How does an antibody grip a patch built largely from loops? This site on a DsrE family protein from Bacteroidota posed that problem: exposed backbone and polar side chains, all comfortable in water, lay among a few nonpolar surfaces.

Target sequence: MTYKAIIQLMSGDEAVIKSMASQISNLRTALDNNVEVELVCHGQSADFVVNAGNKWGDIIQKLLSMSVKIVACENMLKARNISAVQLYPGIKTVPAAIAELVIKQQEGWSYIKAGF

Starting antibody Fv: VH: QVQLVQSGAEVKKPGASVKVSCKASGYTSTYKLIHWVRQAPGQGLEWMGYIEFEDGKANYHQNFKDRVTMTRDTSISTAYMELSRLRSDDTAVYYCARSLANRHVGSLMDPWGQGTTVTVSS VL: DIVMSQSPSSLSASVGDRVTITCKSSQSLYASGNKLNYLAWYQQKPGKSPKLLIYWASKRQSGVPDRFSGSGSGTDFTLTISSLQPEDFATYYCQQLYSGYTFGQGTKLEIK

Co-folded model of the target and the binder:
């Protein structure tokens, strides 16, 4: 049995992002890496997912190396005129973050809000 | 040290397709991109797109997205670029190039493959 | 797309000369978030594939001779070869990595 967690990131705040990264690492350790994790980024989290000016490369690379699926909301990207080629390499997209959260919870994924 | 070795030269007629391979040797990483860049005779470099090698997700430049397909086979460390509905102005050298994501910059192209000459003529 | 314009299109110089090549982008490549300029320079010798020389506008790639240097910020960038050698005849390309991966049209350097 593999646990499944979907994590919502809506903030670009450093404290939130660092706490989220630590929590994902702790989750994997606690479950002996027997967990599938999807990180859904929307709202004010655009700076986490864009390539140019990204300060979070070490965190993103660590998450990707742990097979965390990182997705950006296309609605957030469209609102900021960000195209797929502008994303940090390895980050994928979904049409709407809110819909992804609903779909995954209906599929039995545990929901976790990143941050405070 | 990583080397990228590409398949040999191709001669095609207009309307055909070509599939170029790019095999990586000497180094494997958990996450890398393979870019495809072409160069028509006497012209500059034109970025076509990339594929994320580990998950097979591709991102294409708008000018090619209707005709290009990028794939990979992780078991043989090989990326592929297929260009369909070839025209005479697709005559070019096609390069693959690797990049690794890093802390501050996503996609520096190093190394490059040796290039594959594709000639499209009647 | 960010348009990259190089100057000059071609250039002739003698061994030992100091050579400069410029590259202008249609929009700033400077990202305040990490204070980097998303600009690279490549060298391509006749019949060969391109080789990365400079990244982040000014950082020399491993194995590149120190006679090659890059400078500039924002929209204006320069590649300098301080003392031209016979093996430096090639075409040089700038590339933006800010939004997509577009190249300048190239500068052909010929050695007299």
């Amino acid at each position: 049995m593999t646990y499944k967690a979907i994590i919502q990131l809506m903030s670009g705040d450093e404290a939130v992002i660092k706490s989220m990264a630590s929590q994902i690492s702790n989750l994997r350790t606690a479950l002996d890496n027997n967990v599938e994790v999807e990180l859904v980024c929307h709202g004010q989290s655009a700076d986490f997912v864009v390539n140019a000016g990204n300060k979070w490369g070490d965190i993103i690379q660590k998450l990707l190396s742990m097979s965390v699926k990182i997705v950006a909301c296309e609605n957030m990207l469209k609102a900021r005129n960000i195209s797929a080629v502008q994303l940090y390499p390895g980050i994928k997209t979904v049409p709407a973050a809110i819909a992804e959260l609903v779909i995954k919870q209906q599929e039995g994924w545990s929901y976790i809000k990143a941050g405070f | 040290q990583v080397q990228l070795v590409q398949s040999g030269a191709e001669v095609k007629k207009p309307g055909a397709s070509v599939k170029v391979s790019c095999k990586a040797s000497g180094y494997t990483s958990t996450y890398k991109l393979i870019h495809w860049v072409r160069q028509a005779p006497g012209q500059g470099l034109e970025w076509m797109g990339y594929i994320e090698f580990e998950d097979g997700k591709a991102n294409y430049h708008q000018n090619f997205k209707d005709r290009v397909t990028m794939t990979r086979d992780t078991s043989i460390s090989t990326a592929y670029m297929e260009l369909s509905r070839l025209r005479s102005d697709d005559t070019a050298v096609y390069y693959c190039a690797r990049s690794l994501a890093n802390r501050h910059v996503g996609s520096l192209m190093d190394p490059w493959g040796q290039g594959t000459t594709v000639t499209v003529s009647s | 797309d960010i348009v990259m314009s190089q100057s000059p299109s071609s250039l002739s110089a003698s061994v030992g000369d100091r050579v400069t090549i410029t590259c202008k982008s249609s929009q700033s490549l400077y990202a305040s978030g990490n204070k980097l300029n998303y600009l690279a320079w490549y060298q391509q010798k006749p019949g060969k594939s391109p080789k990365l020389l400079i990244y982040w506008a000014s950082k020399r790639q491993s194995g590149v001779p120190d006679r090659f240097s890059g400078s500039g910020s924002g929209t204006d960038f320069t590649l300098t070869i301080s003392s031209l050698q016979p093996e430096d005849f090639a075409t040089y390309y700038c590339q933006q990595l800010y939004s997509g991966y577009t190249f300048g049209q190239g500068t052909k350097l010929e050695i007299k």

All structures and outcomes were computed rather than measured, with each effect judged by comparing the interface scores of predicted complexes. Numbering ran sequentially along each chain.

## Round 1: A longer amide

Light-chain N34→Q was inferior to the starting design by the score. The asparagine had rested against target G53 and hydrogen-bonded to the backbone of target N54. Glutamine's extra methylene may have carried the amide too far, but the variant could not be placed reliably.

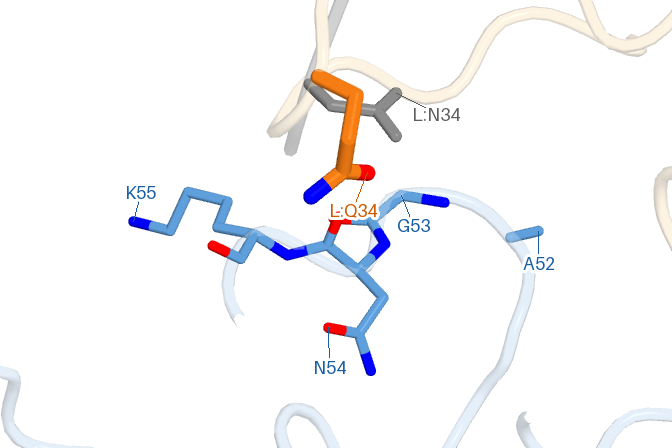
Light-chain N34→Q overlaid on the earlier pose, with the old side chain gray, the new one orange and target A52 to K55 blue. These views use one predicted model apiece and draw its polar contacts as dashes; the text goes by what most predictions agree on, which may be fewer bonds.

## Round 2: Ring to branched chain

Heavy-chain Y31→I also scored below the start. The tyrosine had lain against target G90, and a flat ring plausibly covers glycine better than a branched side chain does. No trustworthy pose emerged to check this.

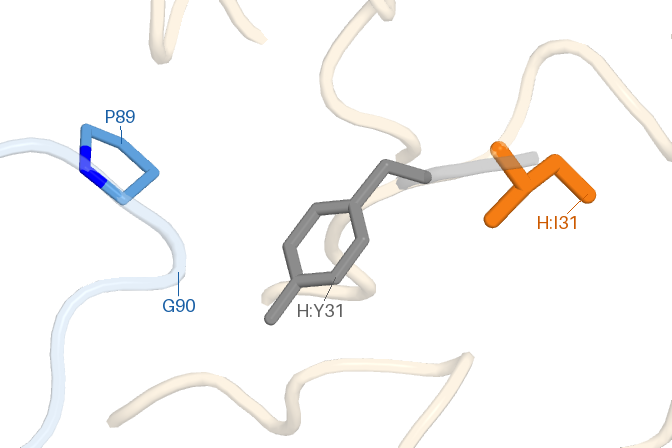
Heavy-chain Y31→I overlaid on the earlier pose, beside target P89 and G90.

## Round 3: Two phenylalanines

Together, heavy-chain N102→F and light-chain Y38→F gave an inferior score. Heavy-chain N102 had bonded through its backbone to target Y88, while light-chain Y38 had hydrogen-bonded to the backbone of target N51 and G53. Removing the tyrosine hydroxyl was a plausible cost, but the new pose was uncertain and neither mutation was tested alone.

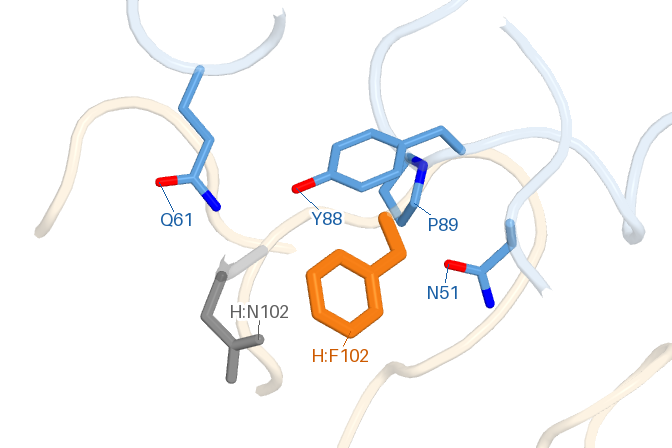
Heavy-chain N102→F overlaid on the earlier pose, near target Q61, Y88 and P89.

## Round 4: Larger light-chain residues

Light-chain A31→L with G100→Y was inferior by the score, so the start remained the current lead. The alanine had nestled against target A52, and the glycine had grazed target V85. Either replacement might have crowded the interface, though the prediction gave no dependable arrangement.

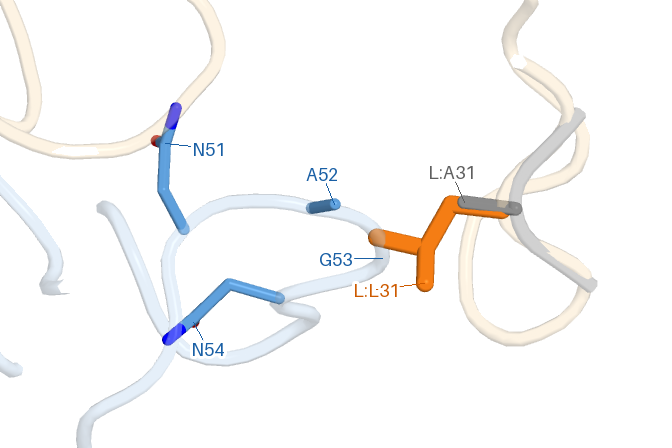
Light-chain A31→L overlaid on the earlier pose, beside target N51 to N54.

## Round 5: A shorter acid and a ring

Heavy-chain E52→D with A101→Y was far superior by the score and became the current lead. The shorter acid traded contact with target G90 for packing and a salt bridge with target K92. The alanine had touched target Y88 and made a backbone hydrogen bond to target Q61; tyrosine packed against both and bonded to the backbone of target P89.

Elsewhere, heavy-chain E54 gained a hydrogen bond to target S67, while heavy-chain N102 lost its bond to target Y88. Charge pairing and broader packing could both have contributed.

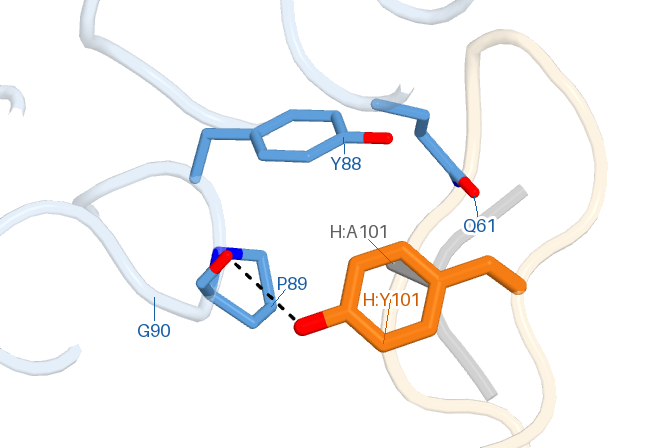
Heavy-chain A101→Y among target Q61, Y88, P89 and G90.

## Round 6: Polar changes in CDR-H3

Against this new lead, heavy-chain H104→E with G106→Q scored far lower. The histidine had hydrogen-bonded to the backbone of target N54, K55 and G57, whereas glutamate found no lasting partner. Glutamine bonded to target Y88, but heavy-chain Y101 lost target Q61 and heavy-chain E54 lost target S67. The new bond apparently could not offset the wider disturbance.

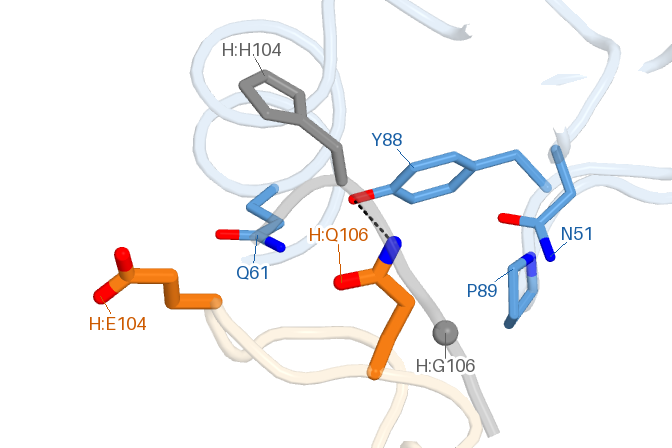
Heavy-chain H104→E and G106→Q near target N51, Q61 and Y88, with the old binder overlaid on the new pose.

## Round 7: A ring and a charge

Heavy-chain N59→Y with light-chain L97→K was far inferior by the score. Tyrosine replaced a hydrogen bond to the backbone of target A84 with packing alone. Lysine only brushed target N51, where leucine's backbone had made a hydrogen bond. Those lost bonds may have mattered, as may the separation of heavy-chain E54 from target S67.

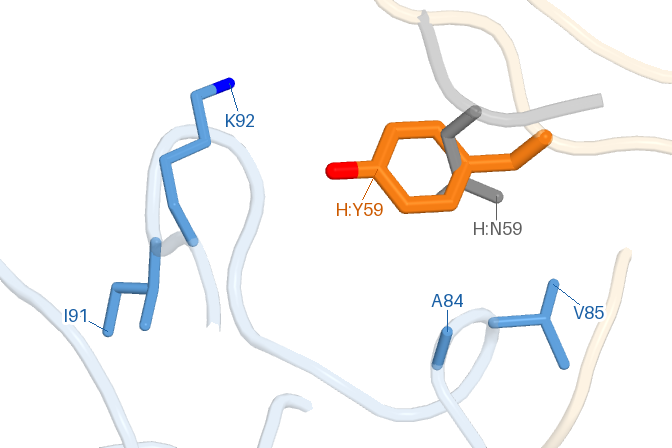
Heavy-chain N59→Y near target A84, V85 and K92.

## Round 8: Exchanging a lysine and an amide

Heavy-chain K57→Y with N102→T earned a superior score, and both were carried forward. Tyrosine kept the packing against target K92 while removing a positive charge near target K69, which probably eased repulsion. Threonine made no persistent contact where asparagine had skimmed target Q61, and its contribution could not be separated. The gain came although heavy-chain R103 lost its salt bridge to target D58.

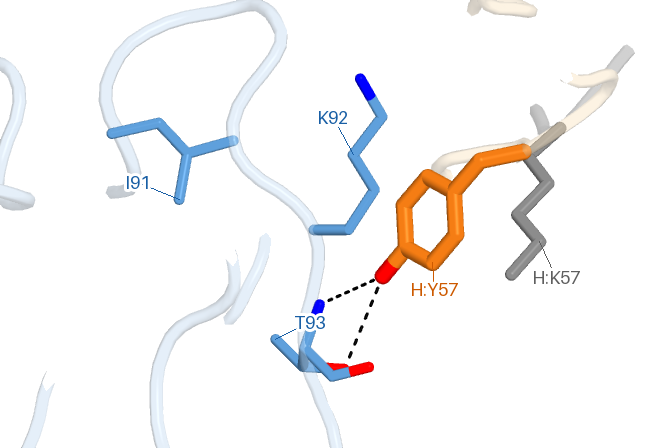
Heavy-chain K57→Y beside target I91, K92 and T93.

## Round 9: Branched residues in CDR-H3

Heavy-chain Y101→T with H104→I proved far inferior to the current lead. Tyrosine's packing against target Q61 and Y88 dwindled to a glancing contact with Q61. The histidine was by now only loosely engaged, as was its replacement. Losing the tyrosine ring therefore seemed the likelier cause, though the pairing left this open.

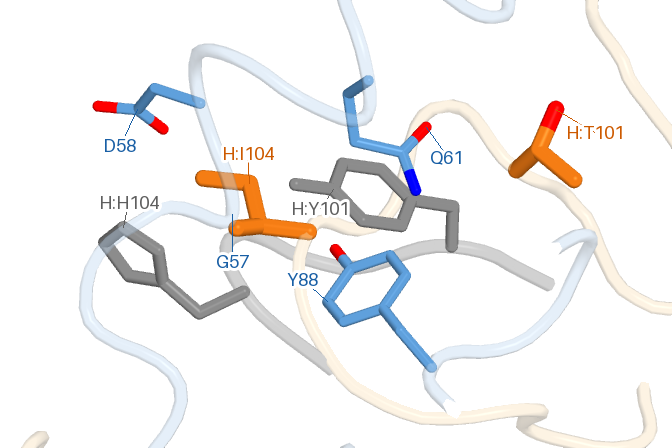
Heavy-chain Y101→T and H104→I near target D58, Q61 and Y88, with the old binder overlaid on the new pose.

## Round 10: Serine to leucine

Heavy-chain S99→L was superior by the score and joined the current lead. Serine had made no consistent contact, whereas leucine reached target P89, presumably helping to shield its nonpolar ring from water. Heavy-chain Y31 and Y50 lost hydrogen bonds to the target backbone, but new packing appeared at target A52, S65 and V85.

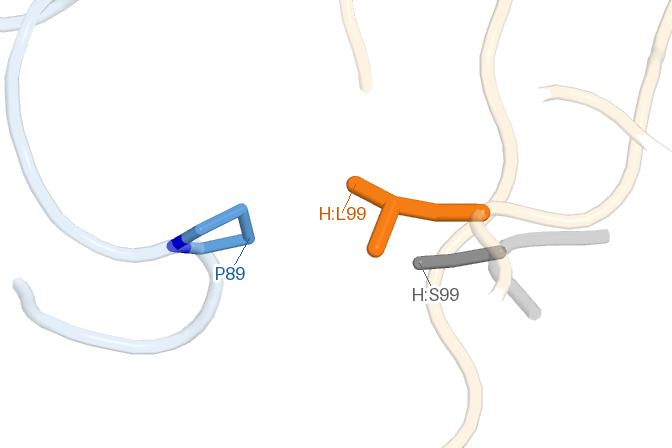
Heavy-chain S99→L beside target P89.

## Round 11: The lysine alone

On its own, light-chain L97→K scored below the current lead. Its backbone hydrogen bond to target N51 survived, so the direct contact did not explain the result. The cost may have been indirect: heavy-chain Y50 left target P89, and light-chain S99 lost its hydrogen bond to target Q86.

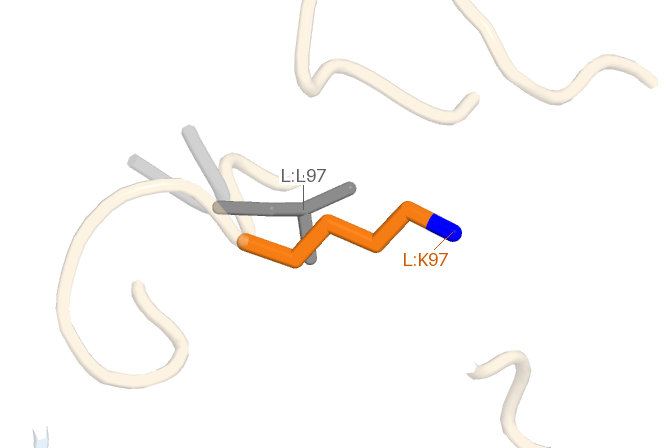
Light-chain L97→K, with no target residue near enough to be drawn.

## Round 12: Two glycines

The score judged heavy-chain H104→G with V105→G inferior. Both positions made only marginal contact before and after. Some polar contacts formed elsewhere, while packing was lost at target N51, S65 and P89. Adjacent glycines may have made the loop too flexible, although the contacts could not establish that.

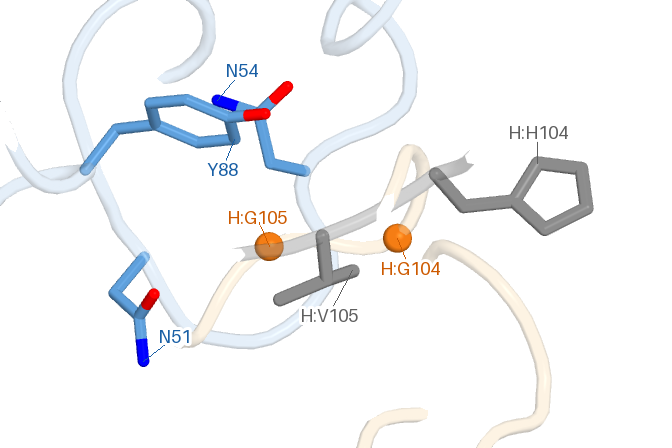
Heavy-chain H104→G and V105→G near target N51, N54 and Y88.

## Round 13: Glycine to phenylalanine

Light-chain G100→F was inferior by the score. Glycine had shared a backbone-to-backbone hydrogen bond with target V85. Phenylalanine packed there instead, and light-chain A31 lost touch with target A52. Consistent with round 4, a ring here seemed to hinder the close approach of the backbones.

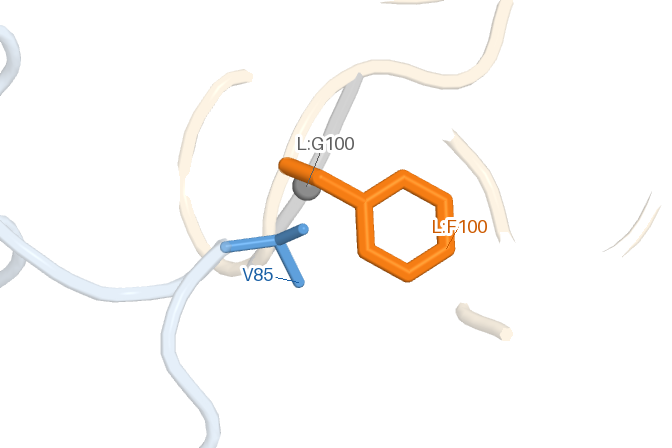
Light-chain G100→F beside target V85.

## Round 14: Two smaller side chains

Heavy-chain E54→N with light-chain Y101→S returned an inferior score. Asparagine gave up glutamate's hydrogen bond and packing with target S67, perhaps for lack of reach, and serine lost tyrosine's faint contact with target P89. Heavy-chain T30 and Y31 also released target S65. Either mutation could have been responsible.

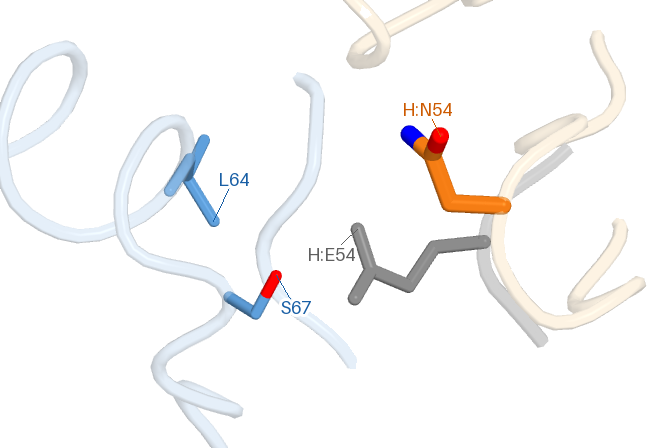
Heavy-chain E54→N near target L64 and S67.

## What the predictions favored

The best design was the round 10 lead, far superior to the start by the score and with a confidently predicted interface. It carried heavy-chain E52→D, K57→Y, S99→L, A101→Y and N102→T.

Final sequence: VH: QVQLVQSGAEVKKPGASVKVSCKASGYTSTYKLIHWVRQAPGQGLEWMGYIDFEDGYANYHQNFKDRVTMTRDTSISTAYMELSRLRSDDTAVYYCARLLYTRHVGSLMDPWGQGTTVTVSS VL: DIVMSQSPSSLSASVGDRVTITCKSSQSLYASGNKLNYLAWYQQKPGKSPKLLIYWASKRQSGVPDRFSGSGSGTDFTLTISSLQPEDFATYYCQQLYSGYTFGQGTKLEIK

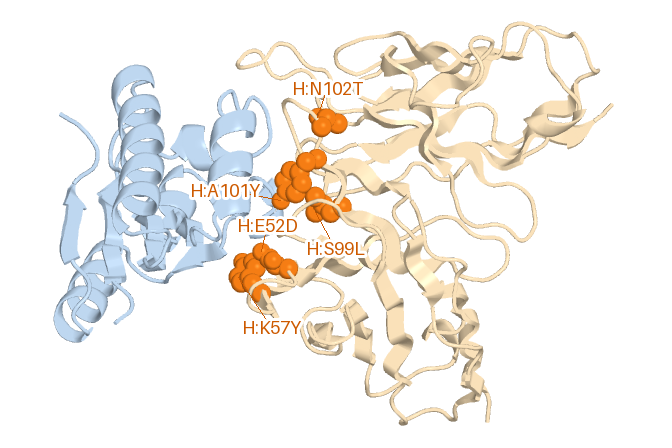
The final complex, with the target pale blue, the binder pale orange and side chains that differ from the start as orange spheres.

The predictions favored aromatic and nonpolar cover over target Y88 and P89, supplied by heavy-chain Y101, L99, L33 and Y50. Around target K92 they favored acids, heavy-chain D52 and D55, beside a neutral ring at heavy-chain 57. Heavy-chain Y31 added a ring against target L64 and S65.

Polar groups of suitable length completed the modelled interface: heavy-chain E54 for target S67, heavy-chain N59 for the backbone of target A84, and light-chain N34 and Y38 for the target's N51 to N54 loop. The predictions argued against bulk at light-chain G100, lysine at light-chain 97 and paired glycines at heavy-chain 104 and 105. Added bulk fared best where it reached the target's Y88 and P89 surface, and poorly where it displaced a hydrogen bond to the backbone of target A84 or V85.